The target is an outer membrane protein beta-barrel domain-containing protein from Sphingobacterium.

Target sequence: MTATTVRAQHKKFSAQAFDGIIVGGYADNGAYINCTGPAMKYTTQKWNLTLGFLPSIKIKEDPSVVKNATFTPTLGFGATLTIFKHLALQVPAFYIPKTNVDNGRWTLGIGLGYKI

Starting nanobody, numbered sequentially rather than by an antibody scheme: QVQLQESGGGLVQAGGSLRLSCAASGNTFFIVAMGWYRQAPGKERELVASIFGFVFTNYADSVKGRFTISRDNAKNTVYLQMNSLKPEDTAVYYCAAADPFGGNIDPLRESNYQYWGQGTQVTVSS

The two are predicted to dock like this:
């Protein structure tokens, strides 16, 4: 029986679009905010984990002498861990296109959130 | 494979209110943006309001403070509450939706919306 090693904690897989979570964090020398997105969700009695899309707003600050901020809609992909019913931890990945000789790259962030 | 159905249009006097609804059906799981566009006779279609990531709203300057976009996530339905209506708001109102597979996801660009409703007429009399 496969349940002995995988189902010891009554784990359940599901698909989830939005789960009432607001997240803010840092990626690529800037801030980001999202409310998670379409994801696969893995639920236990004490925590859940989602992996999926993270439609986000990136807030990029230029550290030059002129204070500037831009707000850019962007699509992330990543994991969100919810613990204690309300605390969310998130590791998003964002694709950063380059315009010079380098190819585009992926960058990781880290965020904290709250499930309402 | 996503179908959008608008409702709630009609005739109203200036200063009045209407609430538009747009129900999404089909393969709606990946919809990350929804919005309302309008087209008045003889004019180009323009963005009225959008909601991105279920919470990030944007409005045309001409409707700020009068219109409110909202989304019922459980029903995959977006609403446009239109208050203090003016004759200039007379137009066909279209619901639009976007998934992430079309490339750019900027909810302000019309070309990023792949799914469109048939439209509902809003007429504001003087």
């Amino acid at each position: 029986m496969t349940a002995t090693t995988v189902r010891a904690q009554h784990k359940k897989f599901s698909a989830q679009a939005f789960d009432g979570i607001i997240v803010g964090g840092y990626a690529d020398n800037g801030a980001y905010i999202n409310c998670t997105g379409p994801a696969m969700k893995y639920t236990t009695q004490k925590w859940n984990l989602t992996l999926g899309f993270l439609p986000s707003i990136k807030i990029k600050e230029d550290p030059s002498v002129v204070k500037n901020a831009t707000f850019t809609p962007t699509l992330g992909f990543g994991a969100t861990l919810t613990i204690f019913k309300h605390l969310a931890l998130q590791v998003p990945a964002f694709y950063i296109p380059k315009t010079n000789v380098d190819n585009g790259r992926w960058t990781l962030g880290i965020g904290l959130g709250y499930k309402i | 494979q996503v179908q959008l159905q608008e409702s709630g249009g009609g005739l109203v006097q200036a200063g009045g209110s209407l609430r538009l609804s747009c129900a999404a059906s089909g393969n709606t799981f990946f919809i990350v943006a929804m919005g309302w566009y309008r087209q008045a006779p003889g004019k180009e279609r323009e963005l009225v309001a959008s909601i991105f990531g279920f919470v990030f709203t944007n409005y045309a300057d001409s409707v700020k403070g009068r219109f409110t976009i909202s989304r019922d996530n459980a029903k995959n339905t977006v609403y446009l509450q239109m208050n203090s209506l003016k004759p200039e708001d007379t137009a066909v109102y279209y619901c639009a939706a976007a998934d992430p597979f079309g490339g750019n996801i900027d909810p302000l660009r019309e070309s990023n919306y792949q799914y469109w409703g048939q439209g509902t007429q809003v007429t504001v009399s003087s």

All structures and binding effects described here are computed, not measured.

## Candidate 1

Do Val32→Thr, Phe52→Gln, Phe56→Leu and Ile105→Thr together render the nanobody less effective at binding the target?

Prediction: Yes, far less effective, so the starting design remains the parent sequence, the best so far and the base for the next mutations. In the parent, Val32 in CDR1 touches target Pro38 and Pro55, and Ile105 in CDR3 meets target Thr74 and Leu75. In CDR2, Phe52 rests on target Pro55, Ile57 and Pro73, and Phe56 on target Ile33, Asn34 and Ile57. The candidate has no reliable bound structure. Smaller or more polar side chains probably cover this largely nonpolar surface poorly, though no single mutation can be blamed.

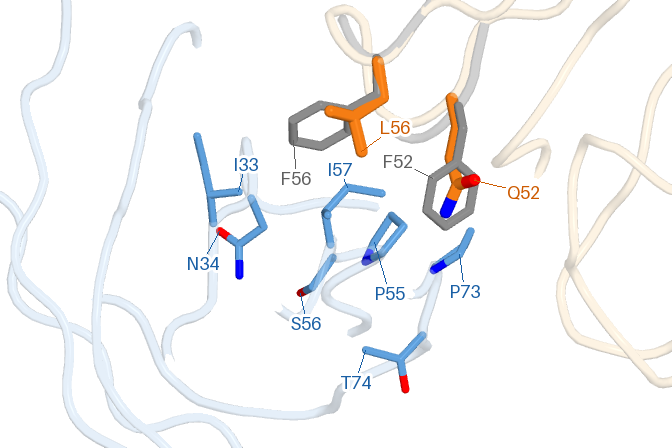
Phe52→Gln and Phe56→Leu overlaid on the parent pose, with old side chains gray, new ones orange and target residues, including Ile33, Pro55, Ile57 and Pro73, blue. In every panel, a dashed line is a polar contact in that particular model; some don't hold up in repeat predictions, and the text doesn't count them.

## Candidate 2

Does Phe54→Glu reduce how well the binder holds onto the target?

Prediction: Yes, the modelled hold is greatly reduced, and the parent stays. Phe54 in CDR2 lies against target Phe18, whereas the glutamate version cannot be placed with confidence. The likely cost is trading a contact between aromatic rings for a charged group that prefers water.

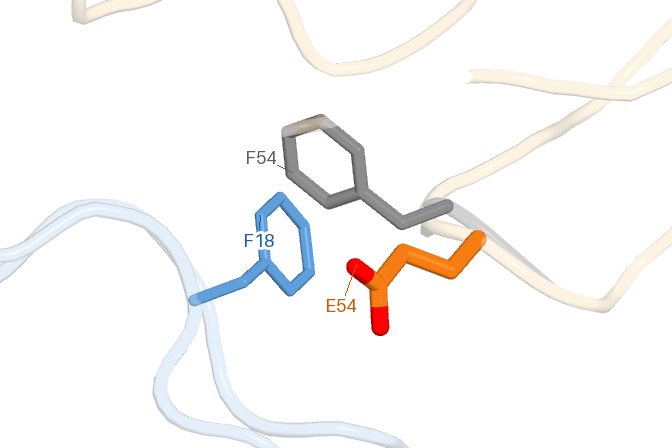
Phe54→Glu overlaid on the parent pose beside target Phe18.

## Candidate 3

Would ordering Phe29→Arg give a better binder than the parent sequence?

Prediction: No, a much worse binder is expected, and the mutation is dropped. Phe29 in CDR1 nestles among target Ala15, Gln16, Ala17 and Pro38. With arginine, no dependable pose emerges, plausibly because this patch offers nothing to balance a positive charge.

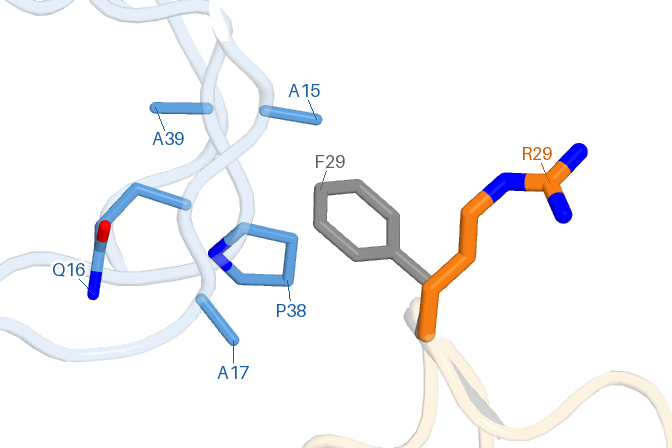
Phe29→Arg overlaid on the parent pose near target Ala15, Gln16, Ala17 and Pro38.

## Candidate 4

Were the binder to carry Gly102→Asp, how would it fare relative to the parent sequence?

Prediction: Likely far worse, so glycine stays. Gly102 in CDR3 makes no consistent contact with the target, and the candidate's placement is uncertain, so contacts do not explain the loss. The added charge or reduced flexibility may disturb the loop.

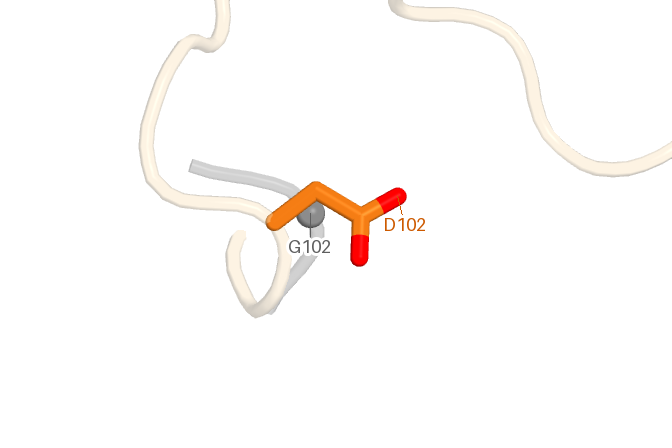
Gly102→Asp, with no target residue near enough to draw.

## Candidate 5

Do Ala98→Thr, Gly102→Asn, Asp106→Asn and Leu108→Val make the binder less effective?

Prediction: No, it is computed to be about equally effective, and the parent is retained. Of these CDR3 residues, only Asp106 grazes the target, at Pro73. None of the replacements makes a lasting contact, and binder Ile105 loses touch with target Thr74. Since asparagine is tolerated at 102, at least in this company, aspartate's charge looks a likelier problem in candidate 4 than the loss of glycine.

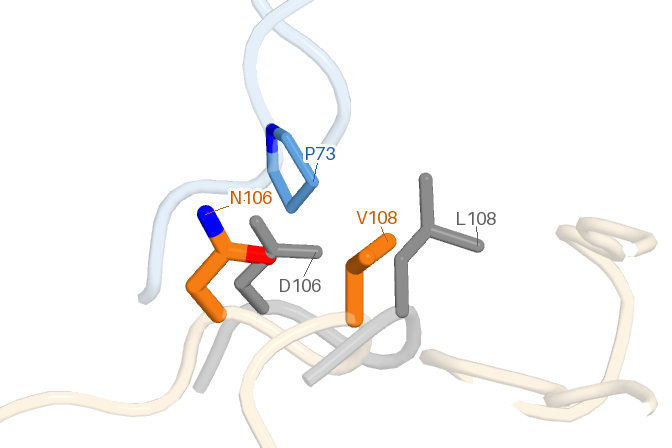
Asp106→Asn and Leu108→Val with target Pro73.

## Candidate 6

Does Phe101→His loosen the binder's hold on the target?

Prediction: No, the modelled hold is about the same, and the parent stays. Phe101 in CDR3 leans on target Phe53, while histidine finds no steady partner. Elsewhere, binder Val32 trades target Pro55 for Phe53 and Leu75, binder Phe52 gains target Thr74, and binder Phe29 loses target Gln16 and Ala17. The contact from position 101 appears dispensable, perhaps because the surrounding packing adjusts.

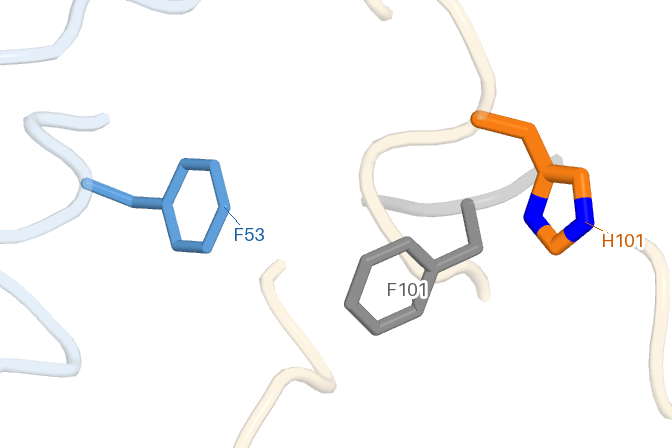
Phe101→His beside target Phe53.

## Candidate 7

Would combining Phe29→Thr, Phe52→Ile, Phe101→Leu and Asp106→Tyr give a better binder?

Prediction: No, a far worse one is expected, and the set is discarded. In the parent, Phe29 covers the target patch around Ala17, Phe52 the patch around Pro55, and Phe101 touches target Phe53, while Asp106 only skims target Pro73. The candidate yields no trustworthy pose. Removing aromatic rings from all three loops is a plausible cause, but the individual effects cannot be separated.

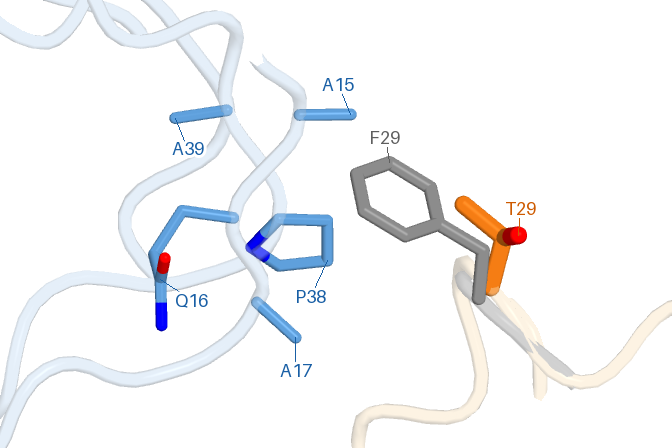
Phe29→Thr overlaid on the parent pose near target Ala15, Gln16, Ala17 and Pro38.

## Candidate 8

How would a binder carrying Phe52→Lys fare against the target?

Prediction: Likely far worse than the parent sequence, which is kept. The phenyl ring spans target Pro55, Ile57 and Pro73, and with lysine the binding mode becomes uncertain. A flexible chain with a charged tip is presumably a poor substitute on these hydrocarbon side chains.

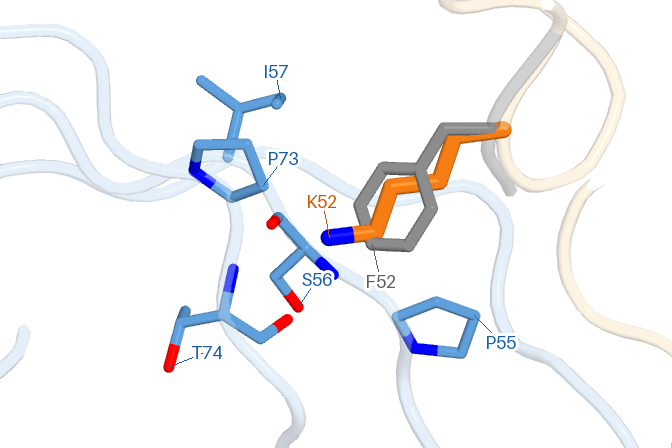
Lysine from Phe52→Lys overlaid on the parent pose near target Pro55, Ile57 and Pro73.

## Candidate 9

Does Phe54→Tyr render the binder less effective?

Prediction: No, it is predicted to be more effective, and this candidate becomes the parent sequence. Tyrosine sits against target Phe18 just as phenylalanine does. Unlike glutamate, it adds polarity while keeping the ring and staying neutral, which may suit this site. The contact partner is unchanged, so it does not itself explain the gain.

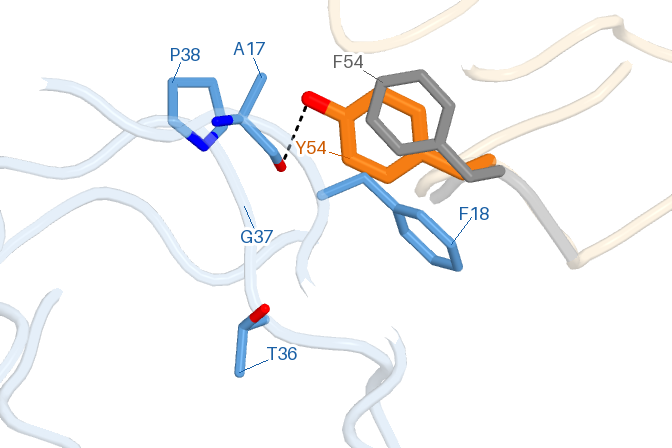
Phe54→Tyr with target Ala17, Phe18 and Gly37.

## Candidate 10

Does Asp106→Glu reduce how well the binder holds on?

Prediction: Yes, the computed hold drops sharply, and the Tyr54 parent stands. Asp106 merely brushes target Pro73, and the glutamate version has no well-defined pose. The mutation keeps the charge and lengthens the side chain by one methylene group. So faint a contact does not account for so large a loss.

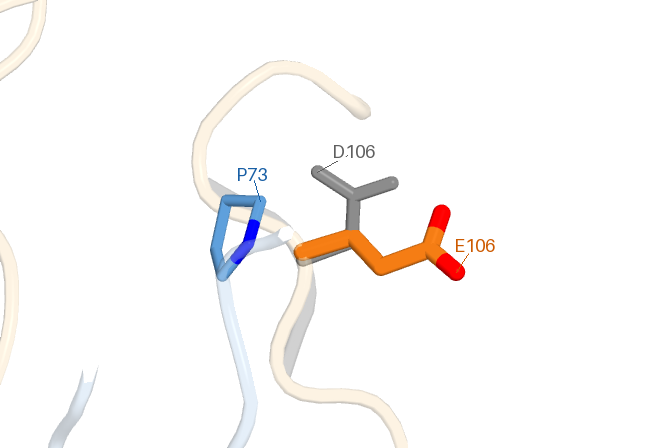
Asp106→Glu overlaid on the parent pose beside target Pro73.

## Candidate 11

Would ordering Gly53→Tyr yield a better binder?

Prediction: No, a much worse one is expected, so glycine is kept. Gly53 in CDR2 lies just within reach of target Cys35 and Pro55, between the binder's Phe52 and Tyr54. With tyrosine, the complex cannot be modelled reliably. There may be no room for a ring, or the loop may need a backbone shape that glycine adopts more easily.

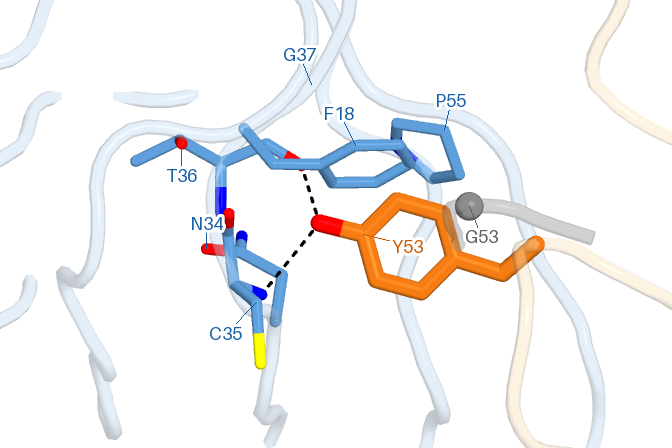
Gly53→Tyr among target Phe18, Cys35 and Pro55.

## Candidate 12

Were the binder to carry Phe29→Trp, Tyr54→Ile, Val55→Tyr and Phe56→Leu, how would it compare with the parent sequence?

Prediction: Likely far worse, and none is carried forward. The parent's Phe29 fits the target patch around Ala17, Tyr54 meets target Phe18, Val55 meets target Cys35, and Phe56 covers target Ile33, Asn34 and Ile57. The replacements remain largely hydrophobic, yet no convincing pose results. Shape therefore seems to matter too, although the responsible mutation is unknown.

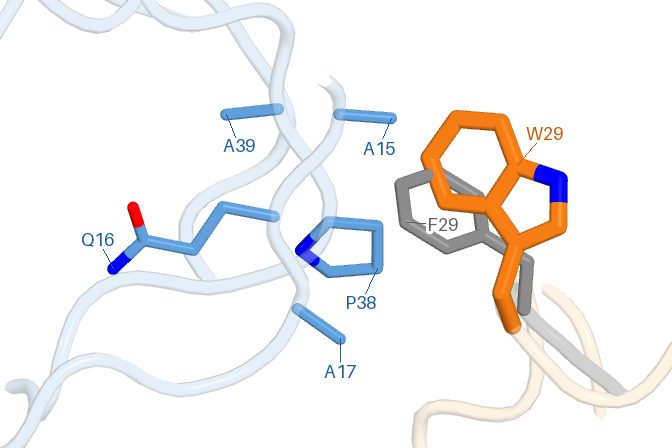
Phe29→Trp overlaid on the parent pose near target Ala15, Gln16, Ala17 and Pro38.

## Candidate 13

Does Phe30→Tyr leave the binder less effective?

Prediction: Yes, it is modelled as far less effective, and the parent stays. Phe30 in CDR1 presses against target Pro38 and Phe53, while the tyrosine version has no secure placement. The same substitution helps at position 54, but here the hydroxyl may be buried without a hydrogen-bond partner.

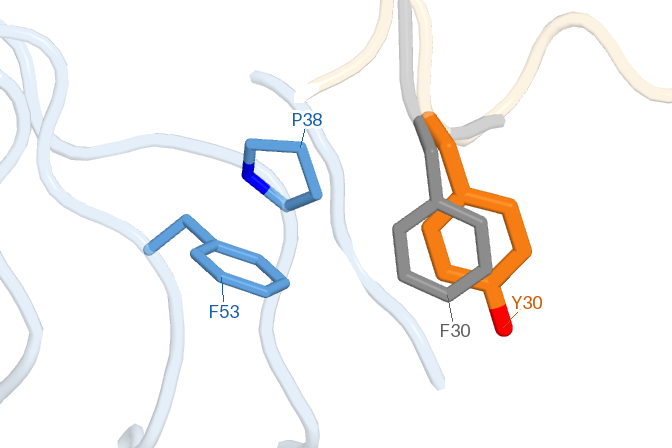
Phe30→Tyr overlaid on the parent pose beside target Pro38 and Phe53.

## Candidate 14

Does Val32→Ser weaken the binder's grip?

Prediction: Yes, the expected grip is much weaker, so valine remains. Val32 contacts the rings of target Pro38 and Pro55, and with serine the pose is unresolved. A smaller, polar side chain probably leaves this nonpolar spot poorly filled.

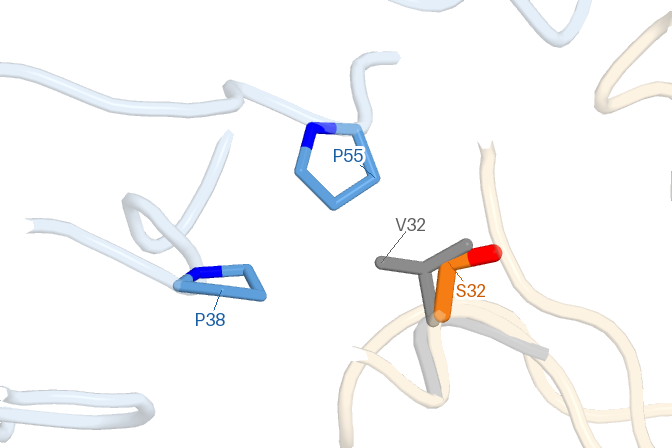
Val32→Ser overlaid on the parent pose beside target Pro38 and Pro55.

## Candidate 15

Would Pro100→Val give a better binder than the parent sequence?

Prediction: Yes, a better binder is expected, and Val100 joins Tyr54 in the new parent. Both proline and valine at this CDR3 position contact target Phe53 and Leu75. Valine's branched side chain or freer backbone may fit them better, though the contacts alone do not show why. Binder Phe101 loses its contact with target Phe53, again suggesting that it is dispensable.

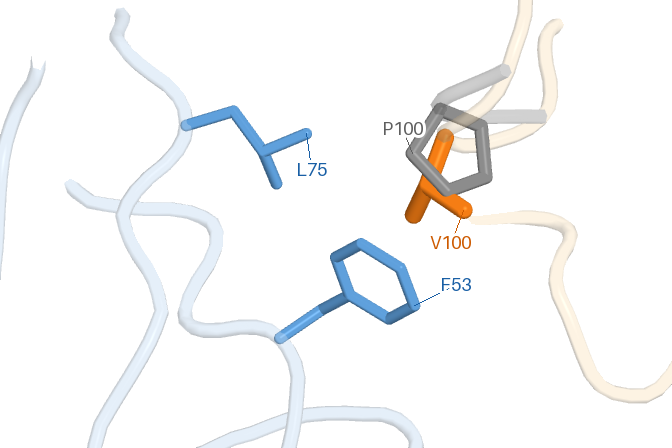
Pro100→Val with target Phe53 and Leu75.

## Candidate 16

With Phe52→Tyr, how would the binder fare against the target?

Prediction: Likely on par with the parent sequence, which keeps Phe52. Either ring lies on target Pro55, Ser56, Ile57 and Pro73, and tyrosine adds hydrogen bonds to the backbone of target Ser56 and Thr74. These may only repay the cost of taking the hydroxyl out of water. Set beside the lysine result, this suggests that the ring is what matters.

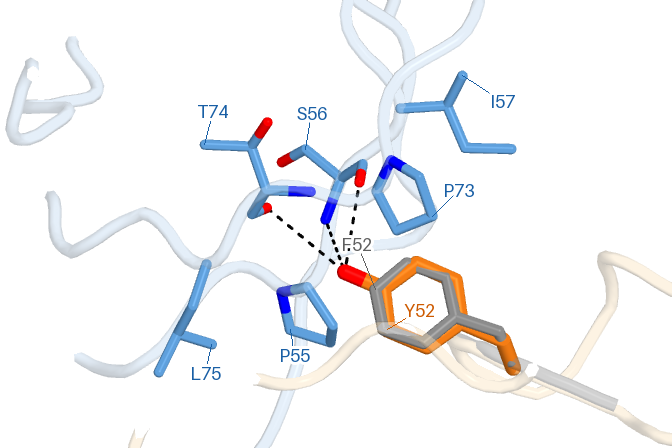
Phe52→Tyr with target Pro55, Ser56, Ile57, Pro73 and Thr74.

## Candidate 17

Do Phe30→Trp, Asp106→Tyr, Pro107→Gly and Asn112→Ser render the binder less effective?

Prediction: No, it is computed to be more effective, and all four are kept. Trp30 preserves the contacts with target Pro38 and Phe53, which argues against size alone as tyrosine's problem there. Where Asp106 hardly reaches target Pro73, Tyr106 lies against target Thr72, Thr74 and Pro97. Gly107 exchanges proline's packing on target Pro73 for a hydrogen bond between the two backbones, and binder Leu108 now rests on that same target residue. Position 112 has no stable contact before or after.

The broader CDR3 footprint may explain the gain, but no mutation is tested alone. Tyr106 also appears in candidate 7, so it does not guarantee improvement.

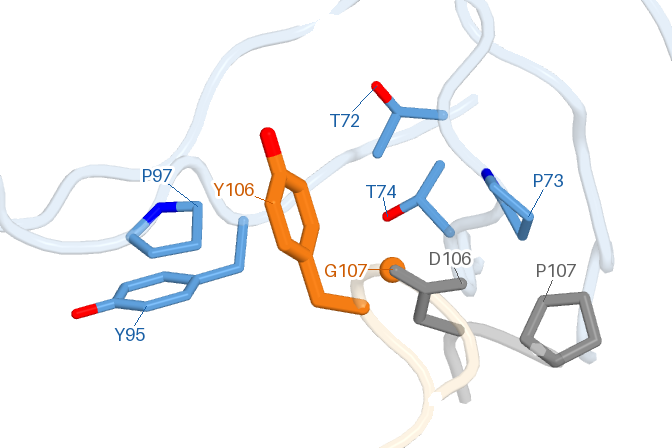
Asp106→Tyr and Pro107→Gly near target Thr72, Pro73, Thr74 and Pro97, with the old binder overlaid on the new pose.

## What the predictions favor

Candidate 17 is the best design overall and is predicted to bind far better than the starting nanobody, with a confidently modelled interface. It carries Phe30→Trp, Phe54→Tyr, Pro100→Val, Asp106→Tyr, Pro107→Gly and Asn112→Ser.

Final sequence: QVQLQESGGGLVQAGGSLRLSCAASGNTFWIVAMGWYRQAPGKERELVASIFGYVFTNYADSVKGRFTISRDNAKNTVYLQMNSLKPEDTAVYYCAAADVFGGNIYGLRESSYQYWGQGTQVTVSS

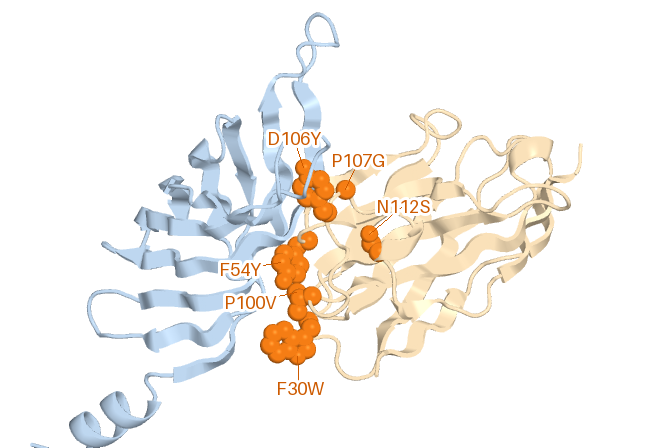
The final complex, with the target pale blue, the binder pale orange and side chains that differ from the start as orange spheres.

The predictions favor a closely fitted, aromatic and hydrophobic binding face. In CDR1, that means phenylalanine at 29 against target Ala15 to Ala17, phenylalanine or tryptophan at 30 against target Pro38 and Phe53, and valine at 32 against target Pro38 and Pro55.

In CDR2, they favor an aromatic ring at 52 over target Pro55, Ile57 and Pro73, glycine at 53, and tyrosine at 54. In the final model, Tyr54 touches target Ala17, Phe18 and Gly37 and hydrogen-bonds to the Ala17 backbone. Binder Val55 and Phe56 cover target Ile33 to Cys35, though neither is varied alone.

In CDR3, they favor valine at 100 against target Phe53 and Leu75. Ile105, Tyr106, Gly107 and Leu108 line target Thr72 to Leu75 and are supported only as a group, while binder position 101 seems more forgiving.

The predictions argue against glutamate at binder position 54 or 106, arginine at 29, lysine at 52 and aspartate at 102. They also disfavor bulk at 53, tyrosine at 30 and a small polar residue at 32. Above all, they favor keeping charge away from the sites where the binder's rings meet the target's nonpolar surface.